# Side-chain changes in a nanobody directed at a bacterial YcfA family protein

The target is a bacterial YcfA family protein: MRIVRPRKDVETALENKGFRKNNNDHRKFVYYSLSGKKTSIWTKTSHGTSHKDISLDNLKKMAKQCRLTLQDFCDLLDCPLSREEYEQRMVSGGYIMLKQI

The starting binder is a nanobody (VHH): DVQLVESGGGLVQPGGSLRLSCAASGRTSSIAQSGWFRQAPGKEREFIGAIVWINGEIYYAVSEKGRFTISRDNSKNTLYLQMNSLRPEDTAVYYCAAIALLPGGSRLSPIVYWGQGTLVTVSS

Structure prediction before any mutation:
């Protein structure tokens, strides 16, 4: 699979799915639950690259941080995987706790 | 869909123990996590701890220092809170809560269900 994605597009997609940019690290994005509470799920768009594009290898690292396969992470970015469905999976897996809902 | 009923609250002397129960009924197969909260008079509701139902992993609030223990009886859909070495500041209404998820095919937010609460009073 050959996926090269503009960093800005990935960051916008993450924000559309409930991730928020960290105030102290502009490349770190933290998932906030549908109720608006900060979770421990995060990813970075700065996985060792200075390019304006995100490589396949960096997409794989981001997927792992988001507790997804690469395919499911791409589906999250490209809309088929909704924020609601993502949150359901994270709750079921124990990555989002009852306190954070 | 899911009903939670707490029991076991009451009056206890400082240093005493109580075991609270939370009986779940209805669509209990949809429960992903369940846990305990409490609310003292004039204070915000406080998280105590929870259990992830699929793997049995238990999480406690950082403030809990080993006096409270969560356990579960899956055959009866019952969650327990064992409270030891009780102090007057533990006086509160204790709530059971659960996150339920709908089976696949639906795009739904997790739904949180609450019990009615059970009062625990720790007093001389």
């Amino acid at each position: 699979m050959r996926i090269v994605r503009p960093r800005k597009d990935v960051e916008t997609a993450l924000e559309n799915k409930g991730f928020r940019k960290n105030n102290n690290d502009h490349r770190k994005f933290v998932y906030y639950s549908l109720s608006g509470k900060k979770t421990s799920i995060w990813t970075k768009t700065s996985h060792g690259t200075s390019h304006k594009d995100i490589s396949l290898d960096n997409l794989k690292k981001m997927a792992k941080q988001c507790r997804l396969t690469l395919q499911d992470f791409c589906d999250l970015l490209d809309c088929p995987l909704s924020r609601e469905e993502y949150e359901q999976r994270m709750v079921s897996g124990g990555y989002i706790m009852l306190k954070q809902i | 869909d899911v009903q939670l009923v707490e029991s076991g609250g009451g009056l206890v002397q400082p240093g005493g123990s109580l075991r609270l129960s939370c009986a779940a009924s209805g669509r209990t197969s949809s429960i992903a996590q369940s846990g305990w909260f409490r609310q003292a008079p004039g204070k915000e509701r406080e998280f105590i701890g929870a259990i992830v139902w699929i793997n049995g992993e238990i999480y406690y609030a950082v403030s809990e220092k080993g006096r409270f223990t969560i356990s579960r009886d899956n055959s009866k859909n019952t969650l327990y809170l064992q409270m030891n070495s009780l102090r007057p500041e533990d006086t509160a209404v204790y709530y059971c809560a659960a996150i339920a998820l709908l089976p696949g095919g639906s795009r739904l937010s997790p739904i949180v269900y609450w019990g009615q609460g059970t009062l625990v009073t720790v007093s001389s």

Residues are numbered sequentially along each chain, without an antibody numbering scheme. The site lies near the target's C-terminal end, where helical residues such as Glu87, Gln88, Val91, Leu98 and Lys99 adjoin the loop residues Gly94, Ile96, Met97 and Ile101.

In the starting binder, Gln33 of CDR1 hydrogen-bonds to the target's backbone. Ala50, Val52 and Tyr59 of CDR2 rest against target Leu98, Gly94 and Met97 respectively, while framework residues Phe37 and Phe47 meet target Leu98 and Lys99. CDR3 covers a surface running from target Glu87 to Ile101. All structures and changes in binding described here are computed, not measured.

1. The mutant with glutamine in place of Leu101, in CDR3, is predicted to grip the target about as tightly as the starting binder. Leucine lies against target Gln88, and glutamine keeps that contact while adding a hydrogen bond to the same residue. The new bond may only repay the cost of taking the amide out of water. The starting binder remains the working design.

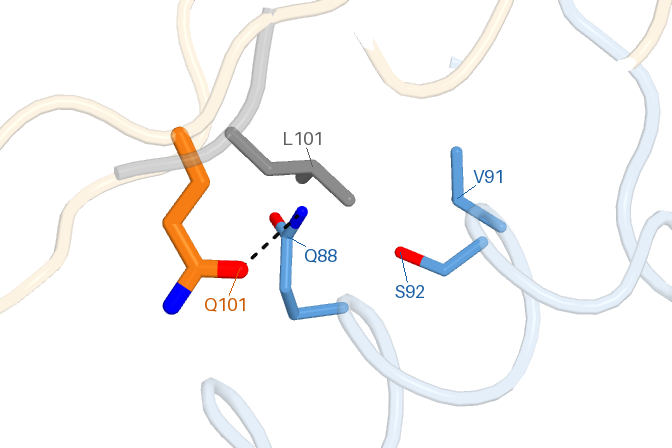
Glutamine in place of binder Leu101, with the old side chain in gray, the new one in orange, and target Gln88, Val91 and Ser92 in blue. The close-ups each come from a single predicted structure, whose polar contacts are dashed; a bond that most other predictions lack is treated as absent in the text.

2. Our model estimates that glutamine in place of Val52, in CDR2, diminishes binding. Valine sits against target Gly94, whose lack of a side chain lets a compact group approach the backbone. The mutant cannot be placed reliably on the target, so its contacts are unknown, but a longer, polar side chain plausibly suits this close approach less well. Valine stays.

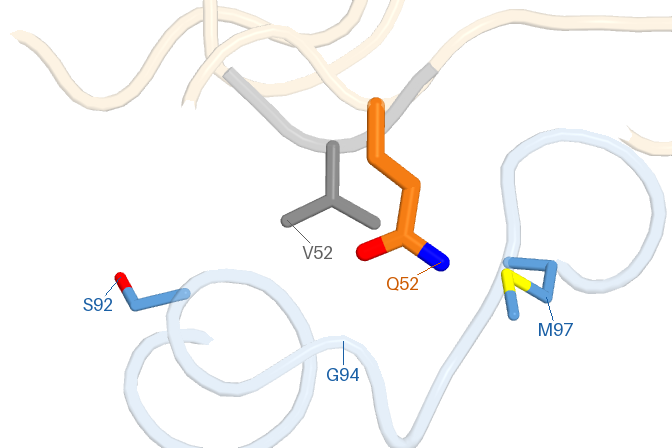
Glutamine in place of binder Val52, shown with target Ser92, Gly94 and Met97.

3. Engineered into the working design, valine in place of Gln33 is expected to loosen binding greatly. This CDR1 glutamine hydrogen-bonds to the backbone of target Val91, Ile96 and Leu98. Valine's side chain is shorter and can neither donate nor accept such bonds, which probably explains why the mutant has no well-defined position on the target. Glutamine is retained.

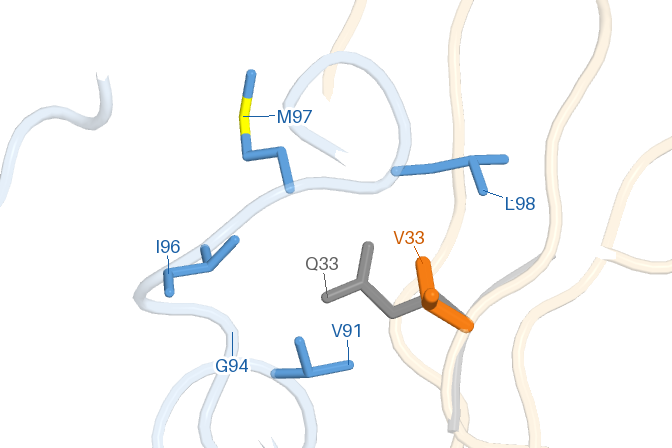
Valine in place of binder Gln33, laid onto the earlier design's pose beside target Val91, Ile96 and Leu98.

4. Tyrosine in place of Val52 appears, in the model, highly detrimental to binding. Where valine fits against target Gly94, tyrosine yields no dependable arrangement of the complex. Its large ring may need more room than the target's backbone leaves here. The working design is unchanged.

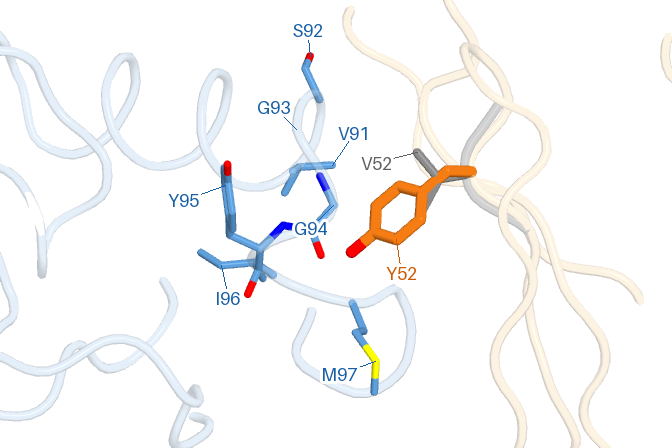
Tyrosine in place of binder Val52, laid onto the earlier design's pose alongside the target segment from Val91 to Met97.

5. The form of the binder with aspartate in place of Val52 is predicted to grip the target far less tightly. Valine's nonpolar contact with target Gly94 again gives way to an uncertain complex. Aspartate is close to valine in size, so bulk is an unlikely cause, and the cost of burying a charge is a more plausible one. The mutation is set aside.

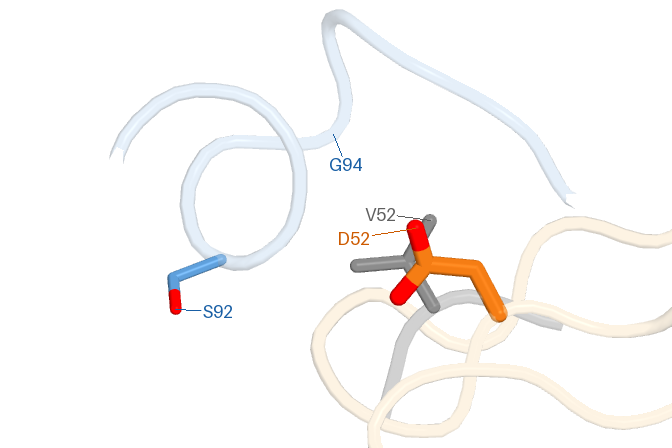
Aspartate in place of binder Val52, shown with target Ser92 and Gly94.

6. Our model estimates that leucine in place of Arg107, in CDR3, leaves binding essentially unchanged. Neither residue makes a persistent contact with the target in this comparison, which would explain why exchanging a charged side chain for a hydrophobic one matters so little. The working design keeps arginine.

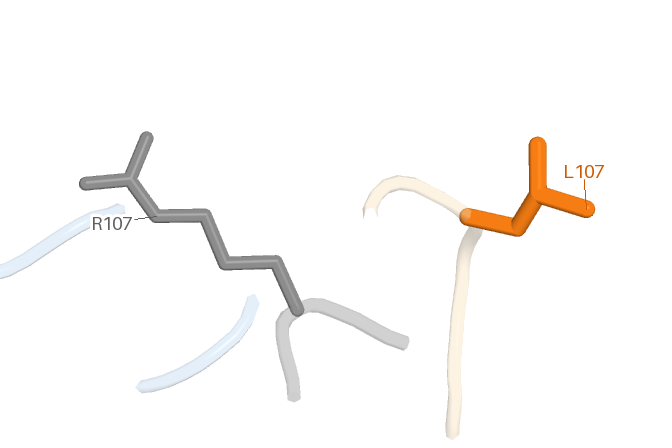
Leucine in place of binder Arg107, with the old binder laid onto the new pose and no target residue near enough to draw.

7. Introduced into CDR3, serine in place of Leu102 tightens predicted binding. Leucine has no lasting contact with the target, whereas serine is joined to target Gln88 by a backbone hydrogen bond. Nearby, binder Pro110 gains a contact with Gln88, and binder Leu108 loses its backbone hydrogen bond to that residue. The smaller side chain seems to let the loop settle differently against the helix. This mutant becomes the working design.

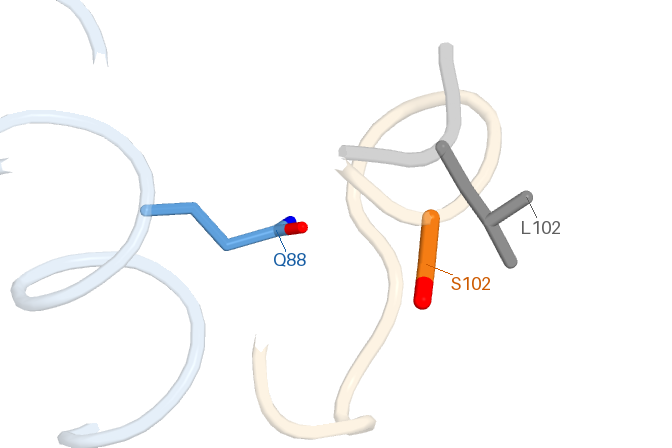
Serine in place of binder Leu102, shown with target Gln88.

8. Proline in place of Ser109, also in CDR3, appears beneficial to modelled binding. Serine only grazes target Leu34 and Glu84, while the proline ring rests against Glu84. Proline also restricts its own backbone, so it may help by holding the loop in a suitable shape as well as by adding contact surface. The mutation is carried forward with Ser102.

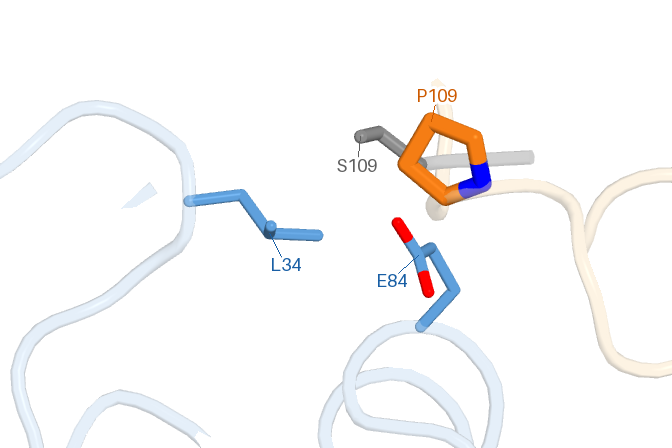
Proline in place of binder Ser109, shown with target Leu34 and Glu84.

9. The mutant with isoleucine in place of Pro109 is expected to grip the target less tightly than the working design. Contact at this position moves from target Glu84 to Leu34. Elsewhere, binder Ala32 loses a contact with target Val91, and binder Ser102 and Ser106 lose backbone hydrogen bonds to target Gln88 and Ser82 respectively. Such scattered losses suggest that proline helps to seat more than its own side chain. Proline stays.

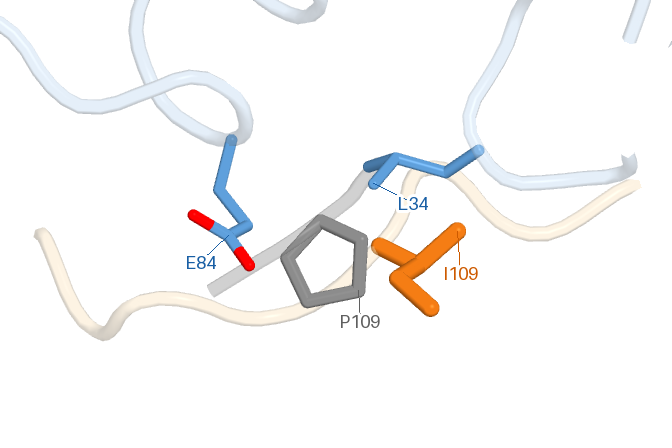
Isoleucine in place of binder Pro109, shown with target Leu34 and Glu84.

10. Our model estimates that tyrosine in place of Pro109 sharply diminishes binding. The contact with target Glu84 disappears, and tyrosine finds no stable partner. Binder Ala32, Ser102 and Ser106 lose the same interactions as in the isoleucine mutant. The larger penalty may arise because the loop is similarly disturbed, this time without a contact to target Leu34 in compensation. Tyrosine is not adopted.

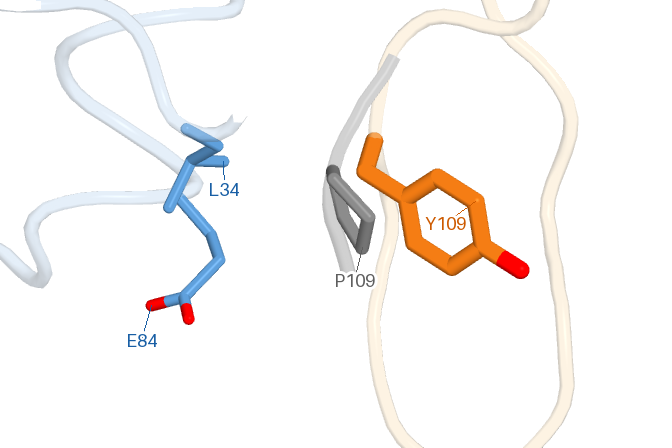
Tyrosine in place of binder Pro109, shown with target Leu34 and Glu84.

11. Built into the working design, threonine in place of Ser106 is predicted to preserve binding. This CDR3 serine has a backbone hydrogen bond to target Ser82, and it both touches target Glu85 and bonds to it backbone to backbone. Threonine retains only the bond to Ser82, which suggests that the Glu85 interactions contribute little on balance. Serine remains.

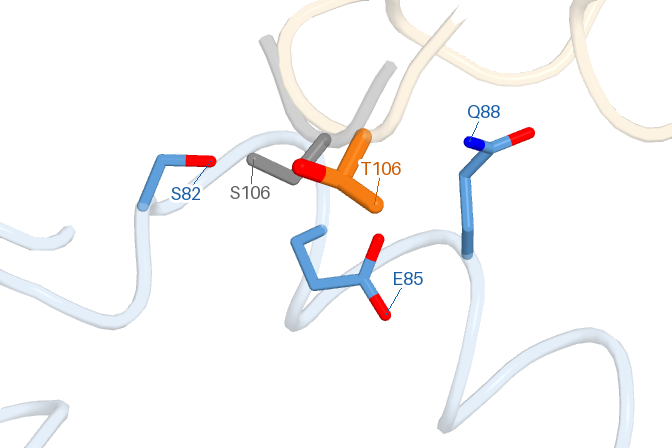
Threonine in place of binder Ser106, shown with target Ser82, Glu85 and Gln88.

12. Threonine in place of Val112, late in CDR3, appears inconsequential for computed binding. Valine lies against target Ile101, whereas threonine, similar in shape but with a hydroxyl replacing a methyl group, only brushes it. This hydrophobic contact therefore seems a minor one. The working design keeps valine.

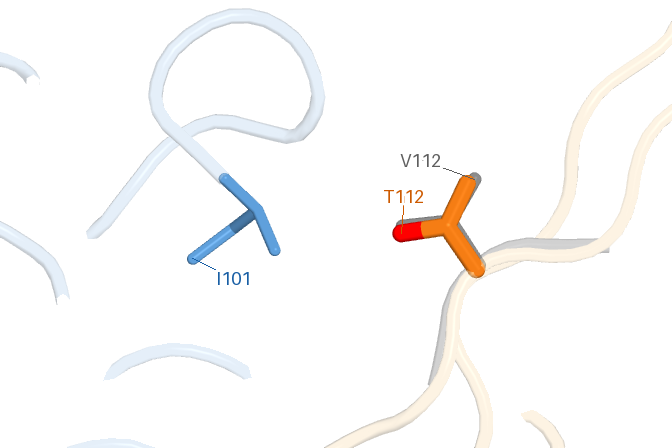
Threonine in place of binder Val112, shown with target Ile101.

13. The form of the binder with valine in place of Ile99, in CDR3, is predicted to grip the target far more tightly. Both side chains meet the hydrophobic cluster of target Val91, Leu98 and Ile101, and binder Ser106 loses its backbone hydrogen bond to target Ser82, so the contacts do not explain the gain. One possibility is that valine, shorter by a carbon, fits the cluster with less strain. The mutation joins Ser102 and Pro109 in the working design.

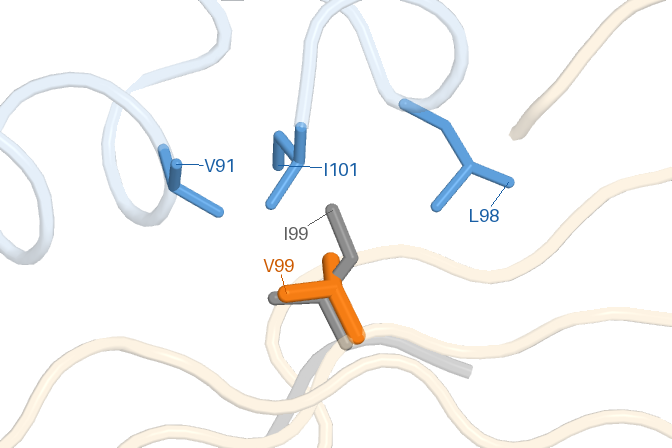
Valine in place of binder Ile99, shown with target Val91, Leu98 and Ile101.

14. Our model estimates that leucine in place of Gln33 severely diminishes binding. Leucine is nearer to glutamine in size than valine is, yet it too leaves the binder without a reliable placement. Neither hydrocarbon side chain can reproduce the hydrogen bonds to the backbone of target Val91, Ile96 and Leu98, which points to the amide as the important feature. Glutamine stays.

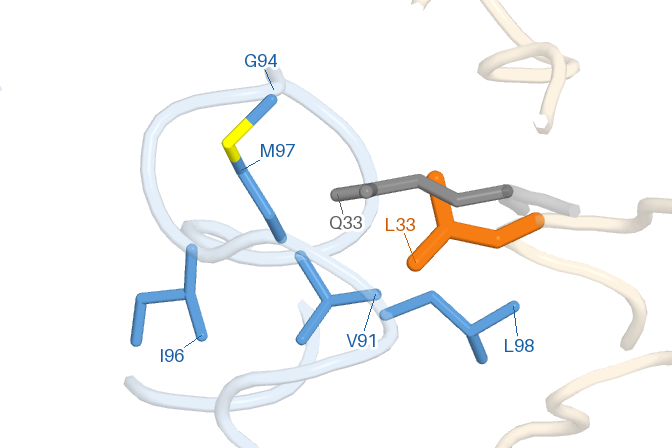
Leucine in place of binder Gln33, shown with target Val91, Ile96 and Leu98.

15. Returned to the working design, leucine in place of Ser102 loosens predicted binding. The backbone hydrogen bond to target Gln88 is reduced to a glancing touch. The preference for serine thus persists with Pro109 and Val99 in the binder, perhaps because a small residue lets the loop reach a good bonding geometry. Serine is retained.

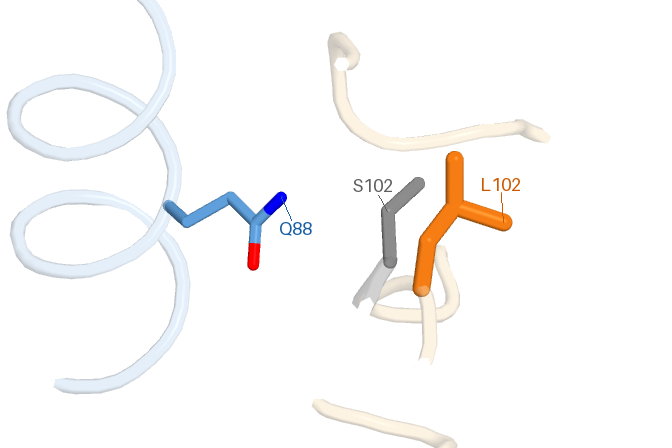
Leucine in place of binder Ser102, shown with target Gln88.

16. Isoleucine in place of Leu108, in CDR3, appears to make little difference to modelled binding. Both isomers merely skim target Glu84 and Gln88. Binder Leu101 gains contacts with target Val91 and Ser92 in the mutant, but these bring no evident advantage. The working design keeps Leu108.

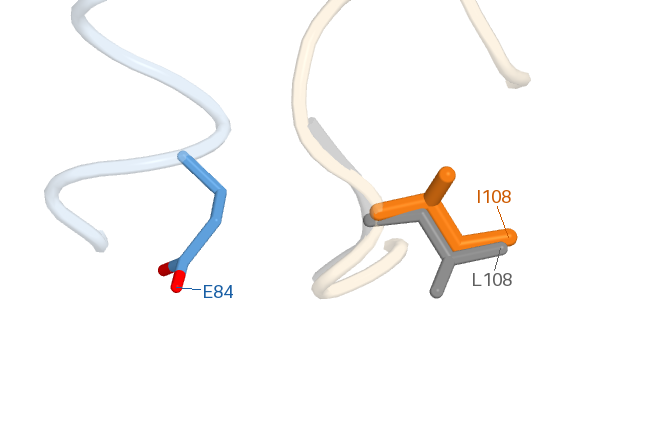
Isoleucine in place of binder Leu108, shown with target Glu84.

17. Engineered into CDR3, arginine in place of Pro110 is expected to loosen binding greatly. Proline rests against target Glu87 and Gln88. Arginine hydrogen-bonds to target Gln88 and lies against both it and Ile101, but gives up Glu87 despite their opposite charges. The new contacts probably cannot make up for exchanging a rigid ring for a long, flexible, charged chain. Proline is kept.

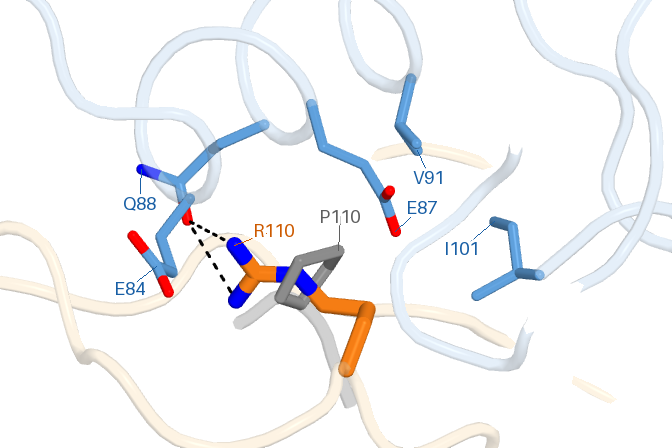
Arginine in place of binder Pro110, shown with target Glu84, Glu87, Gln88, Val91 and Ile101.

The best design of the series carries valine in place of Ile99, serine in place of Leu102 and proline in place of Ser109, all in CDR3. It is predicted to bind far better than the starting binder, and its interface is modelled with confidence.

Its sequence is: DVQLVESGGGLVQPGGSLRLSCAASGRTSSIAQSGWFRQAPGKEREFIGAIVWINGEIYYAVSEKGRFTISRDNSKNTLYLQMNSLRPEDTAVYYCAAVALSPGGSRLPPIVYWGQGTLVTVSS

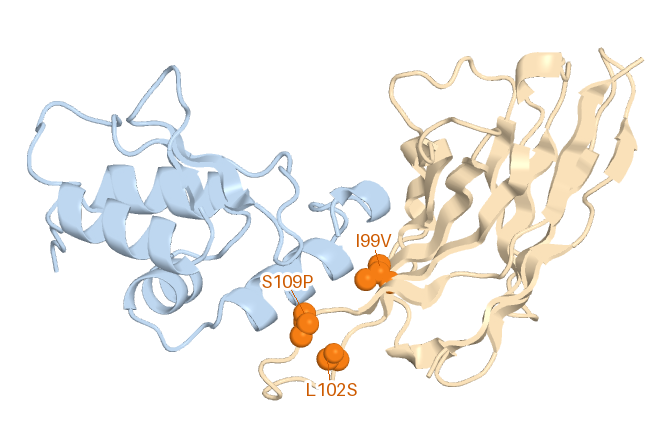
The whole final complex, with the target in pale blue, the binder in pale orange and the side chains that differ from the start as orange spheres.

Against this target, the predictions favor a polar anchor surrounded by closely fitted, mostly nonpolar contacts. The anchor is binder Gln33, whose amide reaches the backbone of target Val91, Ile96 and Leu98. Those residues have hydrophobic side chains, yet valine and leucine are both very poor substitutes for the glutamine. Binder position 52, facing target Gly94, favors compact, nonpolar valine over the longer polar, aromatic or acidic alternatives tried. At binder position 99, valine is much preferred to isoleucine against target Val91, Leu98 and Ile101. Binder Phe37, Phe47, Ala50 and Tyr59 complete the surface over target Met97 to Lys99, although no mutant tests them.

Along the target helix bearing Glu84, Glu87 and Gln88, the predictions favor small or rigid CDR3 residues: serine at 102 and prolines at 109 and 110. They disfavor leucine at 102, isoleucine or tyrosine at 109, and arginine at 110. Binder positions 101, 106, 107, 108 and 112 each tolerate the one substitution examined. An added hydrogen bond or contact is not enough by itself to improve predicted binding, and the favored binder keeps the amide at 33 while avoiding extra bulk at 52, 99, 102, 109 and 110.